Student: The target is a bacterial PTS EIIB type-2 domain-containing protein: MKKLMIMCGSGVATSTVVMGKVKQWLADEGLESQVKLYQSKVAEEVNHIDDYDIVVSTTLVPDNIKDKVINGVPLLTGMGSDQVFEEIKKEIEA

The starting antibody Fv, with heavy chain (HC) and light chain (LC) each numbered sequentially, is: VH: QVQLVQSGAEVKKPGASVKVSCKASGYISTAYTFNWVRQAPGQGLEWMGWIWPAEDITDYAQKVQGRVTMTADTSTSTAYMDLRSLRSDDTAVYYCARKVETSGGSSYYVWGQGTTVTVSS VL: DIVMTQTPLSLSVTPGQPASISCKSSQSLRRRTRDKFLYWYLQKPGQPPQLLIYEISNRASGVPDRFSGSGSGTDFTLKISRVEAEDVGIYYCMQPRNGRLTFGQGTKVEIK

A model of the two together, with the target as the first chain:
């Protein structure tokens, strides 16, 4: 069971859209039973990144964690979402 | 090219406080963080903590927790480390350090020149 | 915290001879995104630490090719193929894997 954290900014609507896309993708790929999904703000999680196996952010992250975080901005824009999901899938299967 | 310039040497008595500054050149990003590391005479390097100025978020090493406050002024690209209730074993060179990225996605740390703090009675 | 252990703590080398420094971490420094969380620094007398090797095996700008880094997981090595007088100083390994920077105890390299 992998822990997948989605870090977003403070916007509630943005968080709902991204979480919905990730949940649907997990279902479509048959990965729901392999992943526990979490959602939080960057500011609340910056000191807890290592508590999670896979971390995605749709907003700016401080440079001390940037190399631990998948860039999830395409999940917000809808352009390039497949690339984000492929990165997540690689991390699930590792 | 990133440069970190620190404030000058300090001499303090036990029980006093010291505030060391670290000014970054070329700072333009809210992602920027500062680490603080110290080295007592003849000793190894000891991490003290870091600050993310944009959100004023810090993490401190256990040994200095409760005595250290890290702050920053984003308008001047300057970080500060304030160490209180000084003891003789706080005598050290204090460094700030910042992570930078290469165009290839690798990263490394750039260090300030160091600030000598001497605590003596 | 991740503990970094260097061996040896002191090394006396005849000029032109090789030197090897081991660094072991108490926990794996690997993350699945292939980030490499092991750095080597050289501190010459009276100077701040200077970056020597970043991300296990990459030499910093201006570092001679007689320096090489290797390793993975918990076991890392810095090698100097031919020690020269300018290489004298204290060598530190450093990890930033858990967001906190921790350092080995240092290895003092001297010329015999």
């Amino acid at each position: 069971m992998k822990k997948l954290m989605i870090m977003c900014g403070s916007g509630v609507a943005t968080s709902t859209v991204v979480m919905g896309k990730v949940k649907q993708w997990l279902a479509d790929e048959g990965l729901e039973s392999q992943v526990k999904l979490y959602q939080s703000k960057v500011a609340e999680e910056v000191n807890h990144i290592d508590d999670y196996d896979i971390v995605v952010s749709t907003t700016l992250v401080p440079d001390n964690i940037k190399d631990k975080v998948i860039n999830g901005v395409p999940l917000l824009t809808g352009m390039g979402s497949d690339q984000v999901f492929e990165e997540i899938k690689k991390e699930i299967e590792a | 090219q990133v440069q970190l310039v620190q404030s000058g040497a300090e001499v303090k008595k036990p029980g006093a406080s010291v505030k060391v500054s670290c000014k970054a050149s070329g700072y333009i990003s809210t992602a920027y963080t500062f680490n603080w590391v110290r080295q007592a005479p003849g000793q190894g390097l000891e991490w003290m903590g870091w600050i993310w100025p944009a959100e004023d978020i810090t993490d401190y090493a256990q040994k200095v927790q409760g005595r250290v406050t890290m702050t920053a002024d984003t308008s001047t690209s300057t970080a500060y480390m304030d160490l209180r209730s000084l003891r003789s074993d706080d005598t050290a060179v204090y460094y700030c350090a910042r992570k930078v990225e290469t165009s290839g996605g690798s990263s490394y740390y750039v260090w300030g020149q160091g600030t000598t703090v001497t605590v003596s009675s | 915290d991740i503990v970094m252990t260097q061996t040896p703590l002191s090394l006396s080398v005849t000029p032109g001879q090789p030197a090897s420094i081991s660094c072991k971490s108490s926990q794996s420094l690997r993350r699945r995104t292939r980030d490499k969380f092991l750095y080597w620094y050289l501190q010459k007398p009276g100077q701040p630490p200077q970056l020597l090797i970043y991300e296990i095996s990459n030499r910093a700008s201006g570092v001679p090719d007689r320096f090489s880094g290797s390793g993975s997981g918990t076991d890392f090595t810095l090698k100097i193929s031919r020690v020269e007088a300018e290489d004298v100083g204290i060598y530190y390994c450093m990890q930033p894997r858990n967001g906190r920077l921790t350092f080995g105890q240092g290895t003092k390299v001297e010329i015999k």

How does it sit?

Tutor: All structures and outcomes here come from computation, not experiment. HC Trp50, Trp52 and Ile57 cover a hydrophobic patch around target Val42, Val46 and Pro62. HC Arg98, Lys99 and Glu101 pair with target Asp63, Asp67 and Lys66, respectively. LC Arg31, Arg32 and Arg97 reach the acidic target residues Asp50, Asp53 and Glu91.

Student: The opening round is LC P96D, at a proline that only grazes target Lys68. What happens?

Tutor: It outperforms the start in silico and becomes the working design. The aspartate forms a backbone hydrogen bond and a salt bridge with target Lys68, while HC Trp50 gains a hydrogen bond to target Asn47. Replacing proline frees the backbone, and the new bonds may outweigh repulsion from nearby target Asp67.

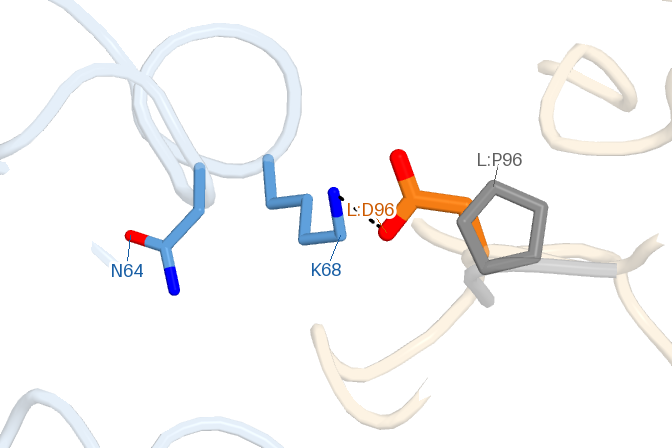
LC P96D is shown with the old side chain gray, the new one orange, and target Asn64 and Lys68 blue. The close-ups each come from a single predicted structure, whose polar contacts are dashed; the text follows the consensus of the predictions, so the two can differ.

Student: HC Ala31 bonds to target Asp63, backbone to backbone. What about A31S?

Tutor: That change is expected to enhance affinity and is carried forward. Serine keeps the backbone bond and adds another to the same aspartate through its hydroxyl, which plausibly explains the gain.

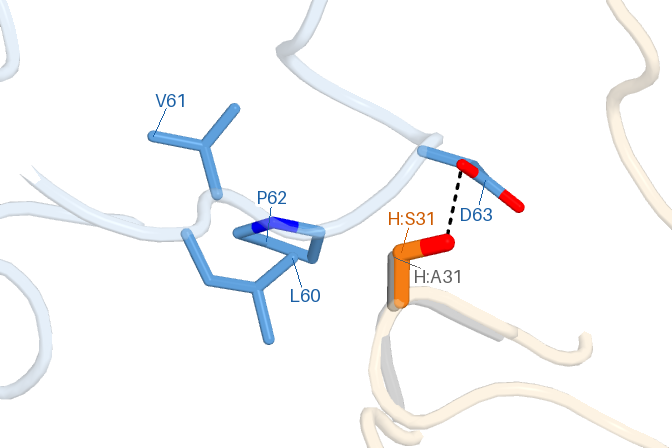
HC A31S appears beside target Leu60, Val61, Pro62 and Asp63.

Student: And HC E101T, where the glutamate forms a salt bridge with target Lys66?

Tutor: It is predicted to be harmless but no help, so glutamate stays. Threonine rests against that lysine, and HC Lys99 gains a bond to the backbone of target Asn64. The salt bridge seems replaceable.

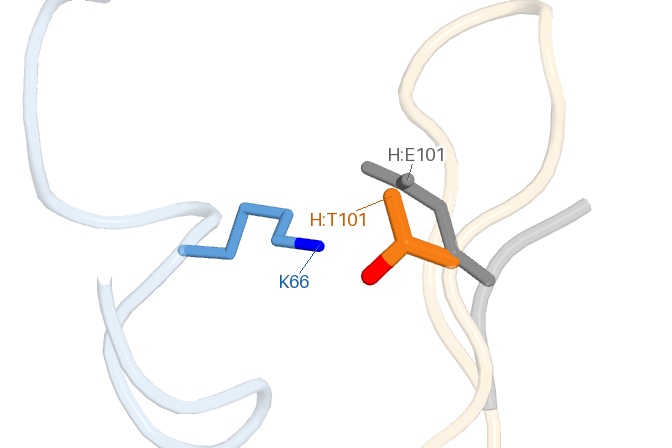
HC E101T is drawn with target Lys66.

Student: LC Asn98 hydrogen-bonds to target Asp50. How does N98S fare?

Tutor: Predicted binding is about level, and the working design stands. The shorter serine only brushes target Asp50 and Lys68. LC Asp96 loses its salt bridge to that lysine while LC Arg97 gains a backbone bond to it, so the shifts may cancel.

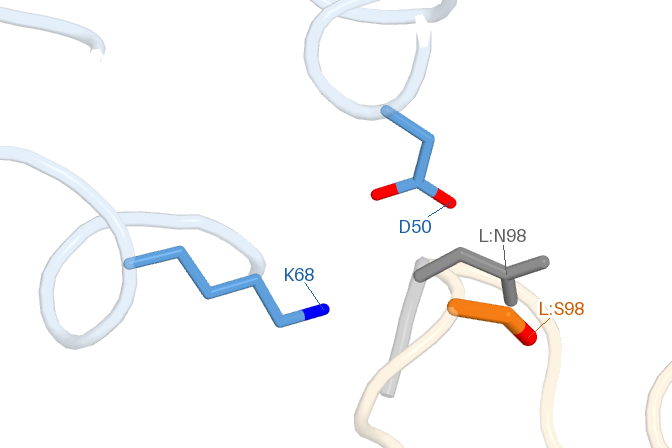
LC N98S is shown near target Asp50 and Lys68.

Student: HC Trp52 lies against target Val42 and Pro62. What does W52I do?

Tutor: It is a far poorer predicted binder and is dropped. No reliable pose emerges, so its contacts are unknown. Isoleucine is hydrophobic too, but probably cannot cover the patch as the broad indole ring does.

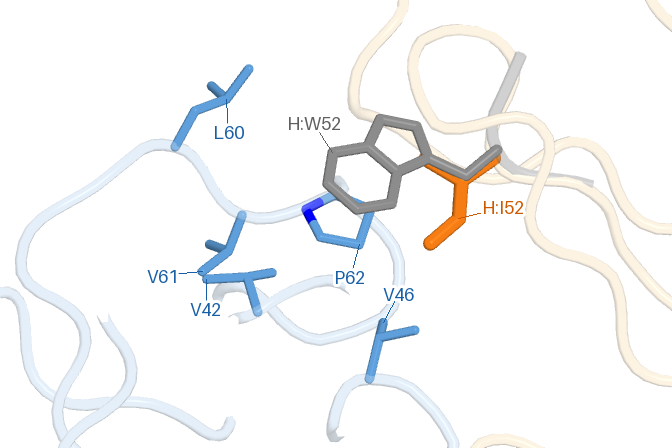
HC W52I is laid onto the earlier design's pose, by target Val42, Val46 and Pro62.

Student: What about LC R97E, at the arginine that pairs with target Asp50?

Tutor: By the model, it is much less likely to bind, so arginine remains. The complex cannot be placed with confidence. A likely cause is that reversing the charge turns attraction to the aspartate into repulsion.

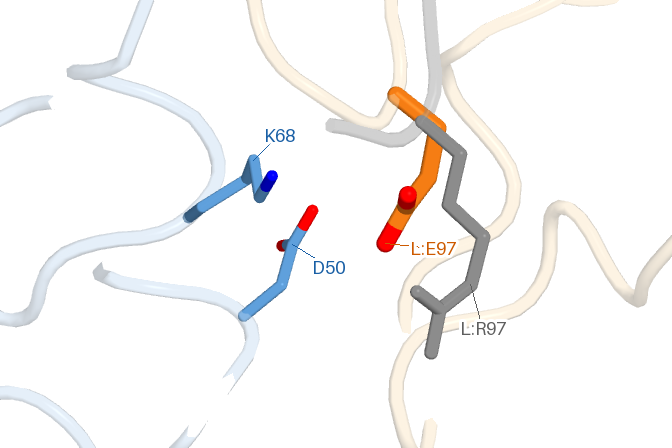
LC R97E appears with target Asp50 and Lys68.

Student: The next round combines HC T58S and LC R32K. The threonine's backbone bonds to target Asn47, and the arginine forms a salt bridge with target Glu91.

Tutor: The pair underperforms badly in silico and is set aside. The serine hardly reaches target Asn47, and the lysine lies against target Lys68 and Glu91 without a salt bridge. HC Thr33 and Asn35 also lose their hydrogen bonds to target Asn64. These scattered losses may add up, but neither change can be blamed alone.

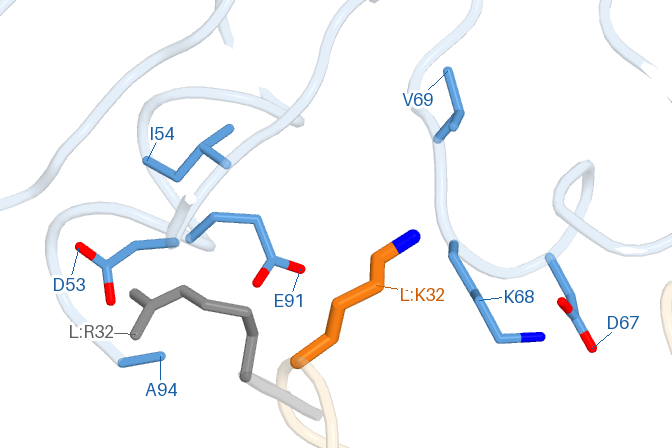
LC R32K is drawn among target residues including Asp53, Lys68 and Glu91.

Student: HC Ser31 holds target Asp63 through backbone and hydroxyl. What happens with S31N?

Tutor: Expected affinity hardly moves, and serine is retained. Asparagine keeps the backbone bond and leans on target Leu60 and Pro62, while HC Thr33 switches its bonding from target Asn64 to Asp63. That may make up for the missing hydroxyl bond.

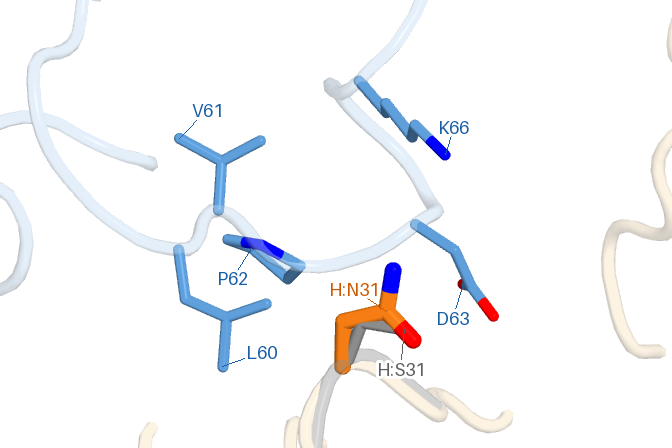
HC S31N is shown beside target Leu60, Pro62 and Asp63.

Student: Back at HC Trp52, which covers target Val42 and Pro62, how does W52Y do?

Tutor: It is expected to reduce affinity sharply, and tryptophan stays. Again there is no trustworthy pose to read contacts from. Since tyrosine and isoleucine both fall far short, neither an aromatic ring nor hydrophobicity seems sufficient. The patch probably needs the size and shape of tryptophan's two fused rings.

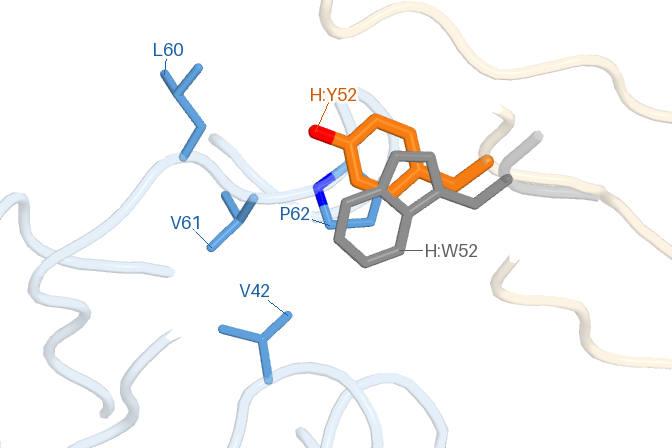
HC W52Y appears with target Val42, Leu60, Val61 and Pro62.

Student: And LC R32G, at the arginine paired with target Glu91?

Tutor: This is a better predicted binder and becomes the working design. Glycine only skims target Glu91 and Ala94, but LC Arg34 now bonds to the backbone of target Lys68, LC Phe37 settles against target Asp67, and HC Lys99 bonds to the backbone of target Asn64. Losing a long side chain, or gaining flexibility, may let the neighbors sit better, outweighing the lost salt bridge. The earlier lysine, by contrast, gives up that bridge while remaining long.

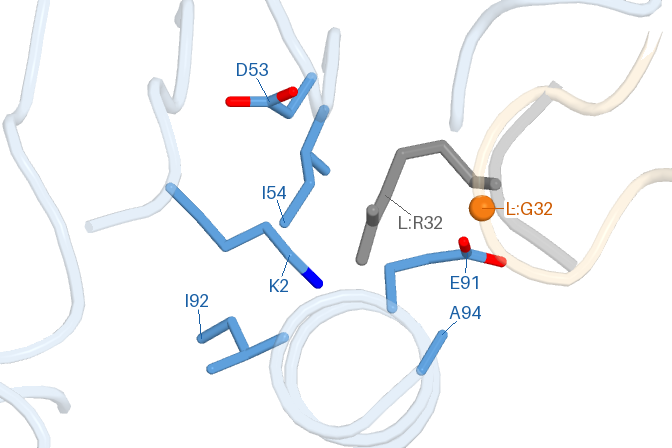
LC R32G is drawn with target residues including Asp53, Glu91 and Ala94.

Student: LC Asp96 has a backbone bond and a salt bridge to target Lys68, and lies near the like charge of target Asp67. What comes of D96G?

Tutor: The change is predicted to be harmful, so aspartate is kept. Glycine preserves the backbone bond and removes the repulsion, but the salt bridge goes, as does the bond from LC Asn98 to target Asp50. This suggests that aspartate offers more than relief from proline's rigidity, and that its side chain contributes too.

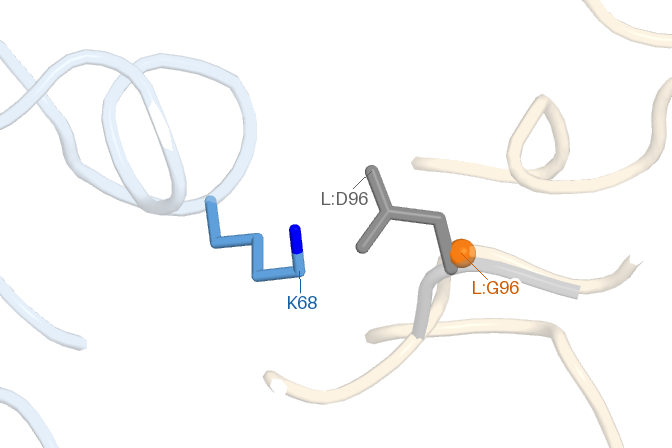
LC D96G is shown next to target Lys68.

Student: LC Gly99 makes only light contact with target Asn64 and Lys68. What does G99A do?

Tutor: It performs about equally in silico and is not adopted. Alanine sits just within reach of target Asn64, Ile65 and Lys68, and HC Lys99 loses its bond to the backbone of target Asn64. There appears to be room for a methyl group, but little for it to grip.

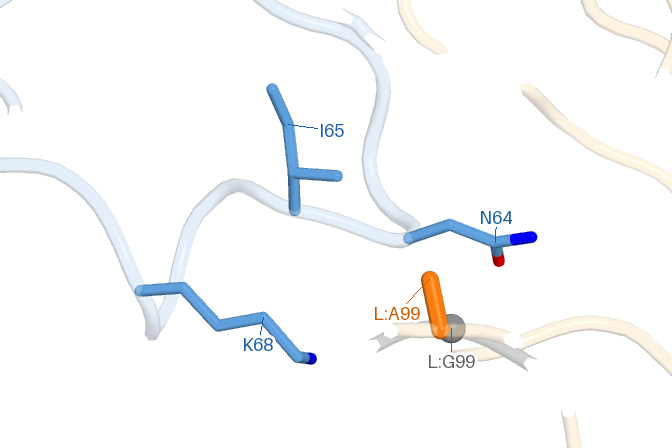
LC G99A appears near target Asn64, Ile65 and Lys68.

Student: Now LC T33Q comes with LC R97Y. The threonine touches target Lys90 and Glu91, bonding to the glutamate through both backbone and side chain, and the arginine has its salt bridge to target Asp50. What is the result?

Tutor: Together they give a far poorer predicted binder, and both are discarded. Glutamine rests on target Ala94 without the bonds to Glu91, while tyrosine scarcely meets target Asp50 and Lys68. Two holds on acidic residues vanish at once, so their shares cannot be separated. Still, both variants lacking LC Arg97 fare very poorly, which fits a need for positive charge there.

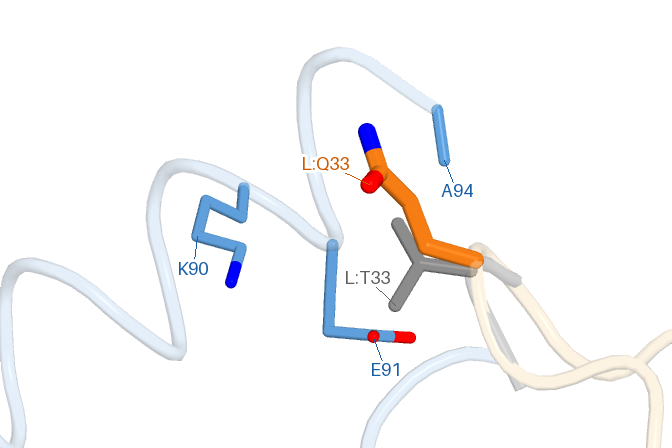
LC T33Q is drawn beside target Lys90, Glu91 and Ala94.

Student: LC Phe37 presses against target Asp67 and Lys68. How about F37A?

Tutor: That variant is less likely to bind, by the model, and phenylalanine stays. Alanine retains only a faint contact with target Lys68, and LC Arg34 loses its bond to that residue's backbone. Even charged residues have carbon surface to pack against, so the ring probably fills useful space and may steady the loop around it.

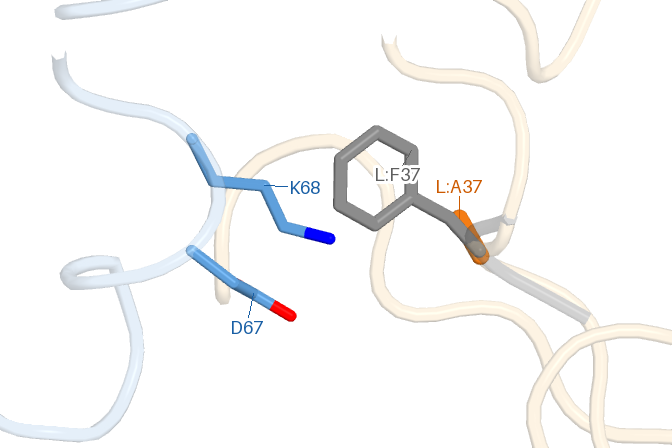
LC F37A is shown with target Asp67 and Lys68.

Student: HC Lys99 lies on target Asn64, bonds to its backbone and forms a salt bridge with target Asp67, with target Lys68 close by. What happens with K99Y?

Tutor: It underperforms in silico, leaving the working design as it is. Tyrosine lies along target Asp63 and Asn64 and offers Asp67 a hydrogen bond in place of the salt bridge. HC Thr33 and Asn35 lose their bonds to target Asn64, and HC Trp50 loses contact with it. The neutral, bulky ring probably both weakens the hold on the aspartate and disturbs that network, at a cost that a few new contacts elsewhere do not repay.

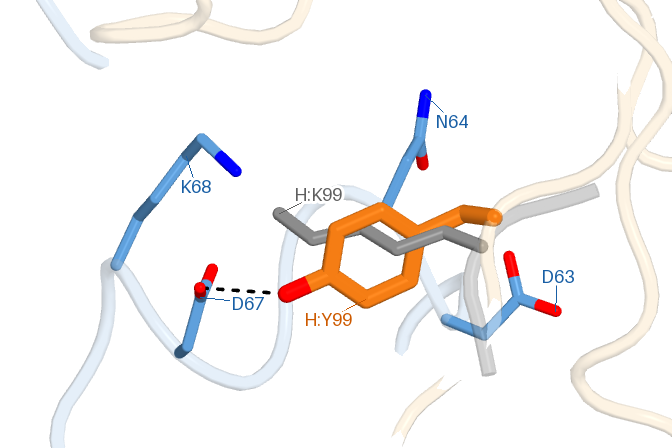
HC K99Y appears among target Asp63, Asn64, Asp67 and Lys68.

Student: This round pairs HC T30A with LC N98S. The threonine just grazes target Leu60, while the asparagine touches and hydrogen-bonds to target Asp50. How do they fare?

Tutor: The combination is predicted to be helpful, and both changes enter the working design. Alanine has the same marginal contact with target Leu60. Serine gives up target Asp50 for a backbone bond to target Lys68, and LC Arg97 gains one too. LC Arg31 adds a bond to the backbone of target Tyr52, and LC Arg34 trades its bond to target Lys68 for a salt bridge with target Glu91. This rearrangement may account for the gain. However, N98S alone is neutral in an earlier working design and T30A has no round to itself, so neither earns sole credit.

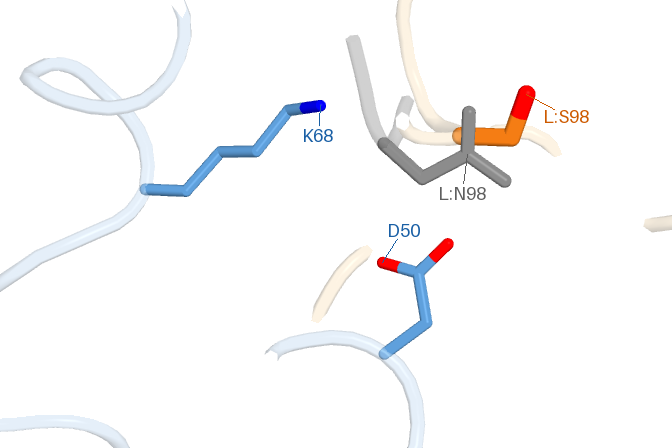
LC N98S is drawn alongside target Asp50 and Lys68.

Student: Which design is best overall?

Tutor: The one from that round, carrying HC T30A and A31S with LC R32G, P96D and N98S. It is a far better predicted binder than the start, and its interface is modelled with confidence. Its sequence is: VH: QVQLVQSGAEVKKPGASVKVSCKASGYISASYTFNWVRQAPGQGLEWMGWIWPAEDITDYAQKVQGRVTMTADTSTSTAYMDLRSLRSDDTAVYYCARKVETSGGSSYYVWGQGTTVTVSS VL: DIVMTQTPLSLSVTPGQPASISCKSSQSLRRGTRDKFLYWYLQKPGQPPQLLIYEISNRASGVPDRFSGSGSGTDFTLKISRVEAEDVGIYYCMQDRSGRLTFGQGTKVEIK

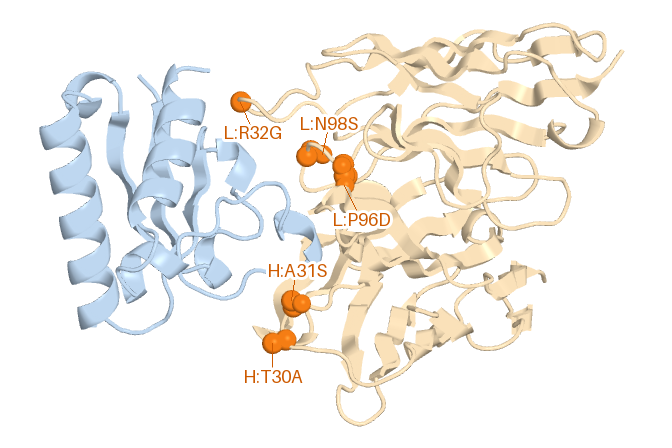
The whole final complex is shown with the target pale blue, the binder pale orange, and the side chains that differ from the start as orange spheres.

Student: So what does this target want from a binder?

Tutor: The predictions favor a broad hydrophobic cover over target Val42, Val46 and Pro62, with tryptophan at HC position 52. HC Trp50 and Ile57 share that patch, though no round tests them. Around it, they favor positive charge facing the target's aspartates: LC Arg97 against target Asp50, and HC Lys99 against target Asp67, where lysine also leaves the bonds around target Asn64 intact.

Near target Lys68, the preferred arrangement is the ring of LC Phe37 plus backbone bonds from LC positions 96 to 98. Aspartate does better than proline or glycine at LC position 96, although its salt bridge is absent from the final model. HC position 31 suits a small polar residue, serine or asparagine, beside target Asp63. LC position 32 does best with glycine, leaving LC Thr33 and Arg34 to hold target Glu91. HC position 101 tolerates threonine, and LC position 99 alanine.

The predictions argue against shrinking HC Trp52 or LC Phe37, and against taking the positive charge from LC Arg97 or HC Lys99. Yet the salt bridges of HC Glu101 and LC Arg32 can go at no predicted cost, so each charge pair is best judged together with what its neighbors gain or lose.